Reading mutations in a minibinder against a YkgJ family protein

The target is a YkgJ family cysteine cluster protein from Desulfovibrio vulgaris: MDMPHSTTHDASPAPCQRCGMAGATCCTIDPTDASLCFPVSRSEWERIVDHCDKRGGFATEPNTRPFVDNLIRLFPGEAREIERLFPPHGFHLRLAVDAKGNCAFLGPEGCTLPREVRPWYCLVFPFWLQGGRIAIFTPSGCVAVREGRTVPGCLALMNFTARDVRRLAGRLRLAWGLPPLDENGETL

The starting design is a 66-residue minibinder: SKITITYEVFPISFDPETGDSDMYVLFIFHDDDDPNEDNDIIIVLKLRFNKFTGELTILEEYHLKN

In silico complex, binder last:
């Protein structure tokens, strides 16, 4: 029995579709510097594996000092929690990349995963929360950042509200077992 | 009016010796007659479920602002 197509929310935002055609930066990592690649949580891995009916598309990375330090910068004031999640003798999961550094799930029109199963980091990118305020990463080659230029411009271009960013960032935290934050970026 | 309740589960940990599963559950309560999603009620619970006893304990409760 065929499932009906039930949603218009599966497509990537328009700038991300164009970015996929150009070799997207958030879906491309330097294979010699995986320390900047955001880790995939167990629950995110399970969603993707269940959707794809296969276990491929992931790599295991050691919790190097540069990797942990980069995460601590993303979660200011939570260094102890980050070090507990990523102990120095441990490993984390990341999205696999090919020899050119392109994500295993990158297709000609952007990410091949439906939005509902993508890692939360991929959904919130290029946005981040710093002290309750929305900031943007400035990677080379991200169409949304290049064309949007500012936080409000990027939000409009991605058809996101500030609420959307906060809800995605909140879910990312919960997926890693971190408690929710208030509107000022402080523990409730 | 009718209230739509949605939820999403975020597993945190499982301790096989105690049988405890810890998780966050995100609840959104939406009034179907109110199109403004800023008025939704959002609650996060941290729960512990013990597989040996069946006991469910609320460890933490958070009421979030949209």
């Amino acid at each position: 029995m065929d499932m009906p197509h039930s949603t218009t929310h599966d497509a990537s935002p328009a700038p991300c579709q164009r970015c996929g055609m150009a070799g997207a930066t958030c879906c491309t990592i330097d294979p010699t510097d995986a320390s900047l690649c955001f880790p995939v949580s167990r629950s995110e891995w399970e969603r993707i594996v269940d959707h794809c009916d296969k276990r491929g598309g992931f790599a295991t990375e050691p919790n190097t000092r540069p990797f942990v330090d980069n995460l601590i910068r993303l979660f200011p004031g939570e260094a102890r929690e980050i070090e507990r999640l990523f102990p120095p003798h441990g490993f984390h999961l990341r999205l696999a990349v090919d020899a050119k550094g392109n994500c295993a799930f990158l297709g000609p029109e952007g990410c091949t995963l439906p939005r509902e199963v993508r890692p939360w980091y991929c959904l919130v990118f290029p946005f981040w929360l710093q002290g309750g305020r929305i900031a943007i990463f400035t990677p080379s080659g991200c169409v949304a950042v290049r064309e949007g230029r500012t936080v409000p411009g990027c939000l409009a271009l991605m058809n996101f509200t500030a609420r959307d960013v906060r809800r995605l960032a909140g879910r990312l935290r919960l997926a890693w077992g971190l408690p929710p934050l208030d509107e000022n970026g402080e523990t409730l | 009016s009718k209230i739509t309740i949605t939820y999403e589960v975020f597993p945190i940990s499982f301790d096989p010796e105690t049988g405890d599963s810890d998780m966050y559950v995100l609840f959104i309560f939406h009034d179907d007659d109110d199109p403004n999603e800023d008025n939704d009620i959002i609650i996060v619970l941290k729960l512990r479920f013990n597989k040996f006893t069946g006991e469910l304990t609320i460890l933490e409760e958070y009421h979030l602002k949209n």

The target site combines helical arginines (Arg163, Arg167, Arg171) with a largely nonpolar patch made of Trp120, Leu174, Ala175 and the loop from Gly177 to Pro180. The binder meets it with four strands and their adjoining loops. Residues numbered above 66 belong to the target, and lower numbers to the binder unless stated otherwise. Every structure and binding outcome here is computed, and none has been measured. Each candidate is made from, and compared with, the best design so far, called the template.

1. Is it true that L64V would leave binding unaffected? No, binding is predicted to rise. On strand 4, valine keeps leucine's contact with the target's Pro180, and nearby Tyr62 now also reaches Pro179. The shorter side chain may let the strand settle closer to these proline rings. This candidate becomes the template.

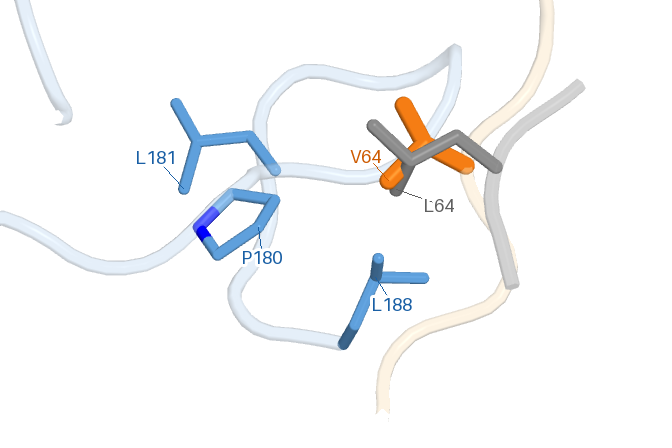
L64V beside the target's Pro180, Leu181 and Leu188, with the old side chain gray, the new one orange and target residues blue. Here and below, any dashes link polar atoms that lie close in one sampled model; the text counts only contacts that most of the models share.

2. What does E37D+H63Y+V64L do to the bound state? The modelled bound state is destabilised. Shortening loop residue Glu37 to aspartate removes its salt bridges to Arg163 and Arg167, and Asp40 also lets go of Arg167. Tyr63 loses histidine's faint touch on Leu188. Leu64 reaches Leu188 as well as Pro180, but reverses the previous mutation. The lost charge pairs and that reversal could both contribute, and the template stays.

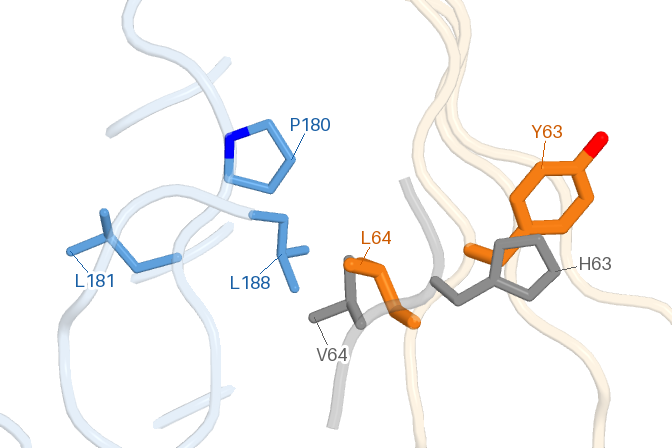
V64L and H63Y near the target's Pro180, Leu181 and Leu188.

3. Does E8A+D40Q+Y62M undermine what the template does well? Yes, severely, according to the prediction. The candidate cannot be placed reliably on the target. In the template, Glu8 on strand 1 lies against Trp120 and pairs with Arg171, Asp40 pairs with Arg167, and Tyr62 covers Pro179, Pro180 and Leu188. Two negative charges and an aromatic ring vanish together, so the blame cannot be apportioned.

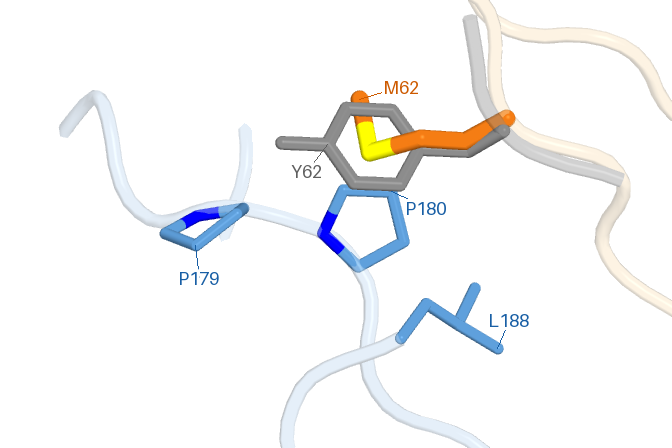
Y62M, laid onto the template's pose, with the target's Pro179, Pro180 and Leu188.

4. Is V44I favourable or unfavourable for binding? It is predicted to be unfavourable. Both side chains touch Leu174 and Pro180 from strand 3, but the surroundings change: Leu26 trades Arg171 for Leu174, Tyr24 leaves Pro179, and Glu37 loses its bridge to Arg163. One extra carbon may be enough to crowd an already snug position. Valine stays.

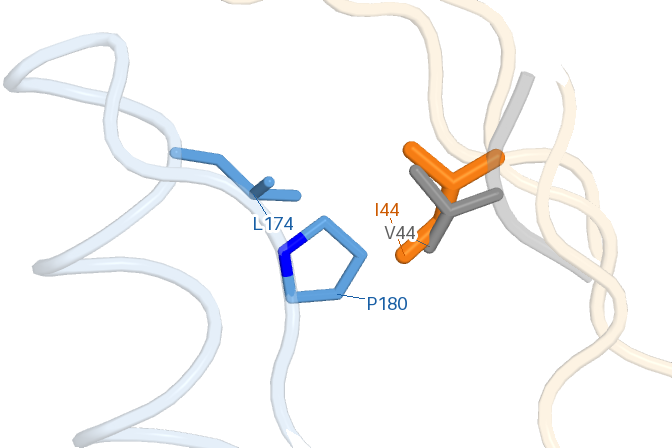
V44I with the target's Leu174 and Pro180.

5. True or false: do I12E+Y24H+D40S and the template bind about equally? False; the candidate is predicted to bind far worse. No dependable bound arrangement emerges. Ile12 had rested against Gly177, while Tyr24 on strand 2 spanned Leu174 and Gly177 through Pro179. A charge and a smaller polar ring plausibly suit that nonpolar surface poorly, and serine cannot replace Asp40's salt bridge to Arg167.

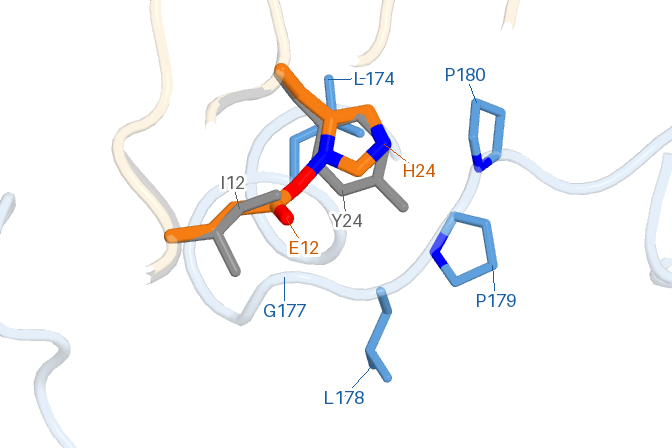
Y24H and I12E, laid onto the template's pose, with the target's Leu174 and Gly177 through Pro180.

6. Is S21A+Y24F+E60K harmful or helpful? Helpful, the prediction suggests. Phe24 keeps all of tyrosine's contacts while shedding a hydroxyl, which may suit the nonpolar patch. On strand 4, where Glu60 had no lasting partner, Lys60 hydrogen-bonds to the backbone of Leu188. Position 21 stays clear of the target. Credit cannot be divided, and all three mutations enter the template.

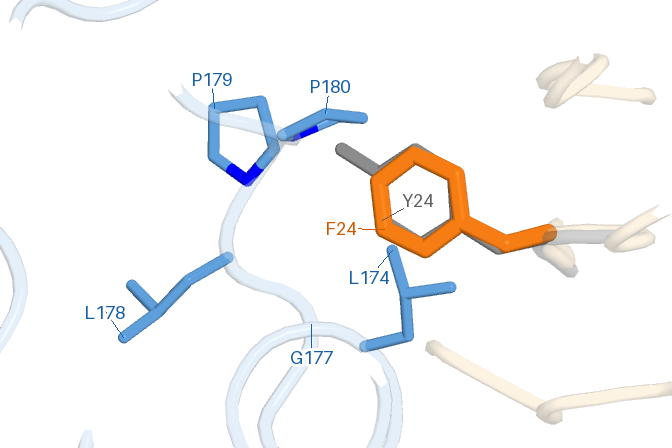
Y24F with the target's Leu174 and Gly177 through Pro180.

7. Would F10I+F24V+N66Y leave binding as it is? No, predicted binding drops sharply. Ile10 keeps phenylalanine's partners, Arg171, Leu174 and Ala175, and adds Trp120. Val24, however, holds only Leu174 and gives up the Gly177 to Pro179 stretch. Tyr66 replaces asparagine's hydrogen bond to Arg167 with simple contact, and makes a backbone hydrogen bond with Arg163. Pro11 newly meets the target's Ser43 and Glu46, but that apparently cannot offset losses such as the uncovered loop.

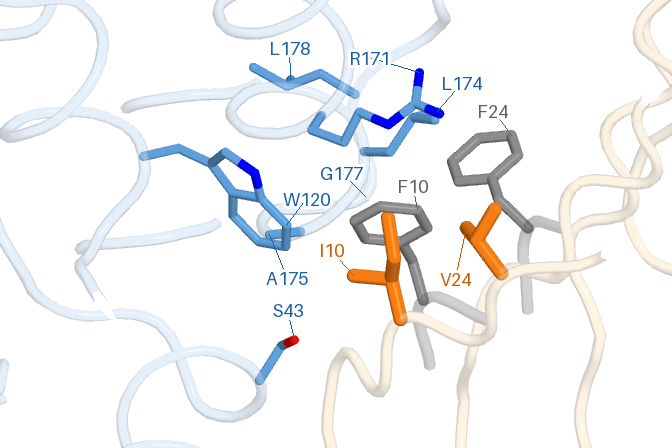
F10I and F24V with the target's Ser43, Trp120, Arg171, Leu174, Ala175, Gly177 and Leu178.

8. How would you characterise the effect of E8A+F24M+E37V on the bound state? It is strongly destabilised in the model. Ala8 merely grazes Arg171, with glutamate's salt bridge and Trp120 contact gone. Met24 keeps Leu174 and Gly177 but not Leu178 or Pro179, and Val37 disengages from Arg163 and Arg167. The binder shifts, and Asp40 and Asn66 lose Arg167 too. Weakening the charged and nonpolar anchors together probably explains the movement.

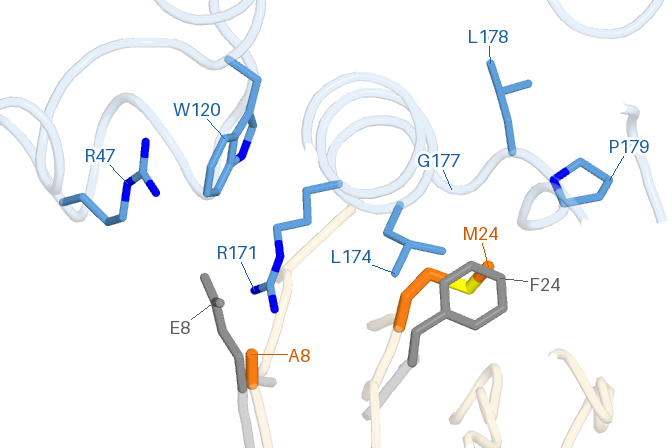
F24M and E8A with the target's Arg47, Trp120, Arg171, Leu174 and Gly177 through Pro179.

9. Does I28D+D38S+N66D undercut the template's strengths? Yes, it is expected to bind less well. Asp28 turns a marginal contact on strand 2 into a salt bridge with Arg167, and Asp66 bridges both Arg163 and Arg167, while Ser38 surrenders Asp38's bridge to Arg163. These contacts alone do not explain the decline. Crowding carboxylates together, or stripping water from one on the strand, may cost more than the new pairs return.

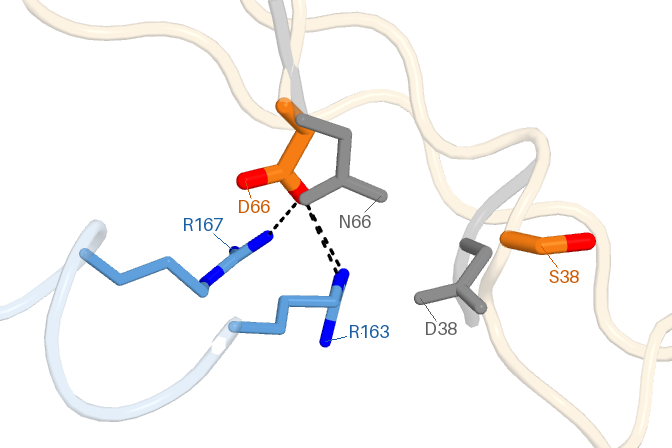
N66D and D38S with the target's Arg163 and Arg167.

10. Does E17K count for or against binding? Neither; it looks neutral in the prediction. This loop position has no persistent contact with the target as either glutamate or lysine, so the charge reversal probably goes unfelt. Phe10 picks up Trp120 without evident benefit, and the template is unchanged.

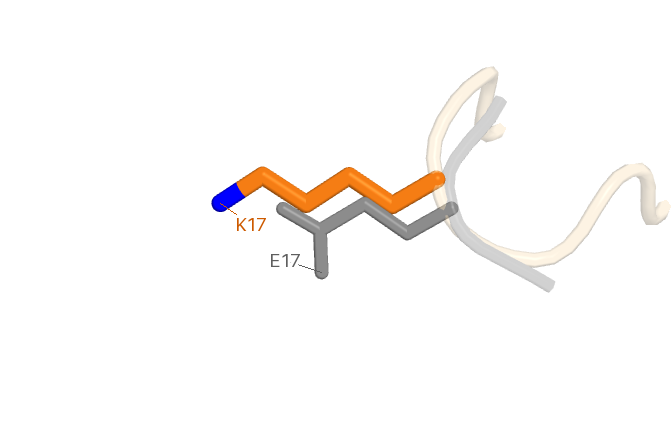
E17K, with no target residue close enough to be drawn.

11. True or false: does the E8D candidate bind about as well as the template? True, as far as the model can tell. Aspartate preserves the salt bridge to Arg171. It no longer reaches Trp120, though Phe10 now does. The charge therefore seems to matter more than the length of the side chain carrying it. Glu8 remains.

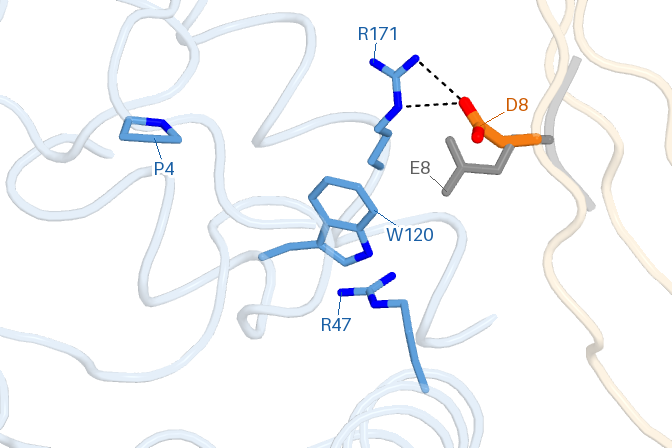
E8D with the target's Pro4, Arg47, Trp120 and Arg171.

12. Does F24Y+L26M+I28T help or harm? It appears to harm predicted binding. With the hydroxyl restored, Tyr24 lacks phenylalanine's contact with Pro179. Met26 adds Leu174 to leucine's contact with Arg171, while Thr28 loses isoleucine's light touch on Arg167 and Arg171. Making two strand 2 positions more polar may be the cost, though this candidate cannot separate the three mutations.

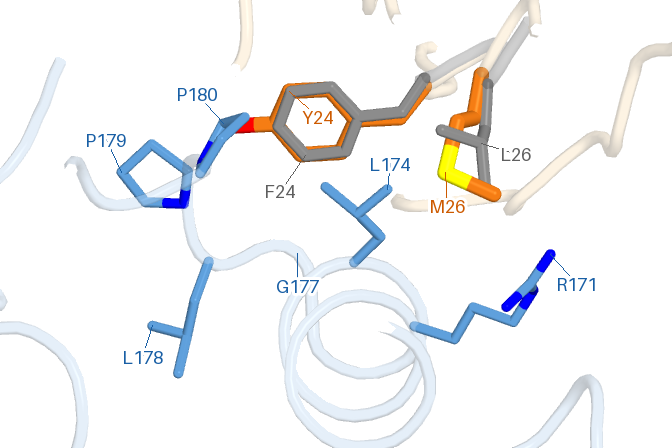
F24Y and L26M with the target's Arg171, Leu174 and Gly177 through Pro180.

13. Is it true that L26M alone leaves binding unaffected? Yes, predicted binding is essentially the same. Methionine again touches both Arg171 and Leu174, and the added contact brings no clear gain. Either nonpolar side chain seems adequate, which points to F24Y, I28T or the combination as the previous candidate's problem. The template keeps Leu26.

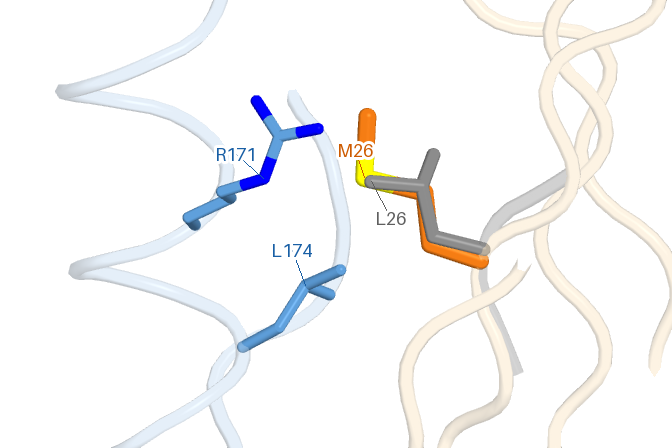
L26M with the target's Arg171 and Leu174.

14. What is the impact of N66R on the bound state? The computed bound state is greatly destabilised. Asn66, the binder's last residue, lies against Arg163 and hydrogen-bonds to Arg167. Arginine keeps neither interaction, and a new contact between Val64 and Leu188 does not compensate. A long, positive side chain is plausibly repelled by the target's own arginines, so asparagine stays.

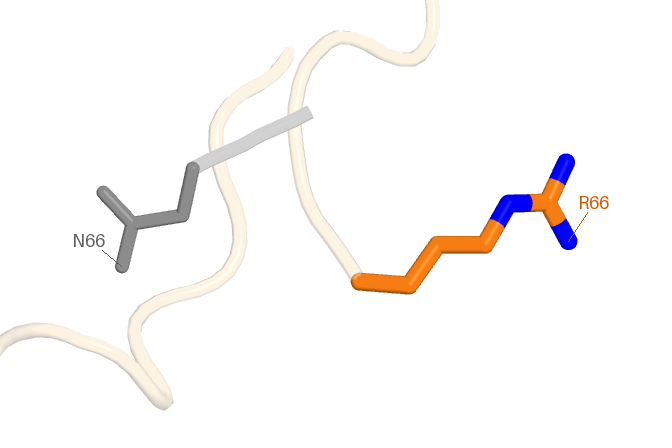
N66R, with the template laid onto the new pose and no target residue close enough to be drawn.

15. Does E17K+D38L+I58K undermine the template? No, it is predicted to build on it. Leu38 only brushes Arg163, giving up aspartate's salt bridge. Glu37 loses Arg163 and its backbone hydrogen bond to Arg167, while Asn36 gains a backbone hydrogen bond with Arg163. Neither Lys17 nor Lys58, on strand 4, engages the target. The contacts do not readily explain the gain. Since E17K alone looked neutral, D38L, I58K or the combination is the likelier source, and all three are kept.

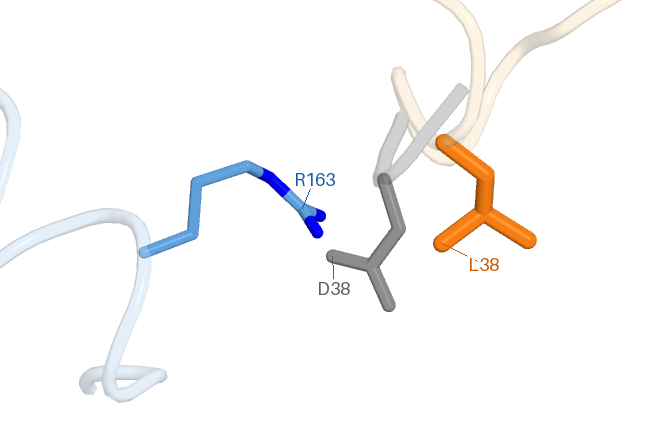
D38L with the target's Arg163.

The best design overall carries E17K+S21A+Y24F+D38L+I58K+E60K+L64V. It is confidently placed and predicted to bind far better than the start: SKITITYEVFPISFDPKTGDADMFVLFIFHDDDDPNELNDIIIVLKLRFNKFTGELTKLKEYHVKN

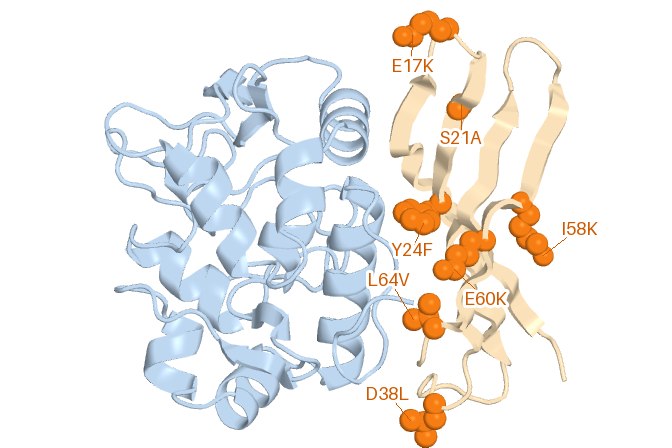
The final complex, with the target pale blue, the binder pale orange and side chains that differ from the start as orange spheres.

What, then, does this target want? The predictions favour a nonpolar face over Leu174 and the following loop. Phe24 spans that patch, flanked by Phe10 against Arg171, Leu174 and Ala175, and by Ile12 at Gly177. Tyr62 covers Pro179 and Pro180, and compact valines do better than larger residues at 44 and 64. Position 26 accepts leucine or methionine.

Around the arginines, the predictions favour well-placed acids: glutamate or aspartate at 8 for Arg171, and Glu37 and Asp40 for Arg167, with neutral Asn66 hydrogen-bonding alongside. More salt bridges are not automatically better, and the one from Asp38 to Arg163 appears dispensable.

The clearest things to avoid are arginine at 66 and isoleucine at 44. Smaller or more polar residues at 24, polar residues at 28, and loss of the acid at 8 or 40 also accompany poorer predicted binding, although those were only tried alongside other mutations.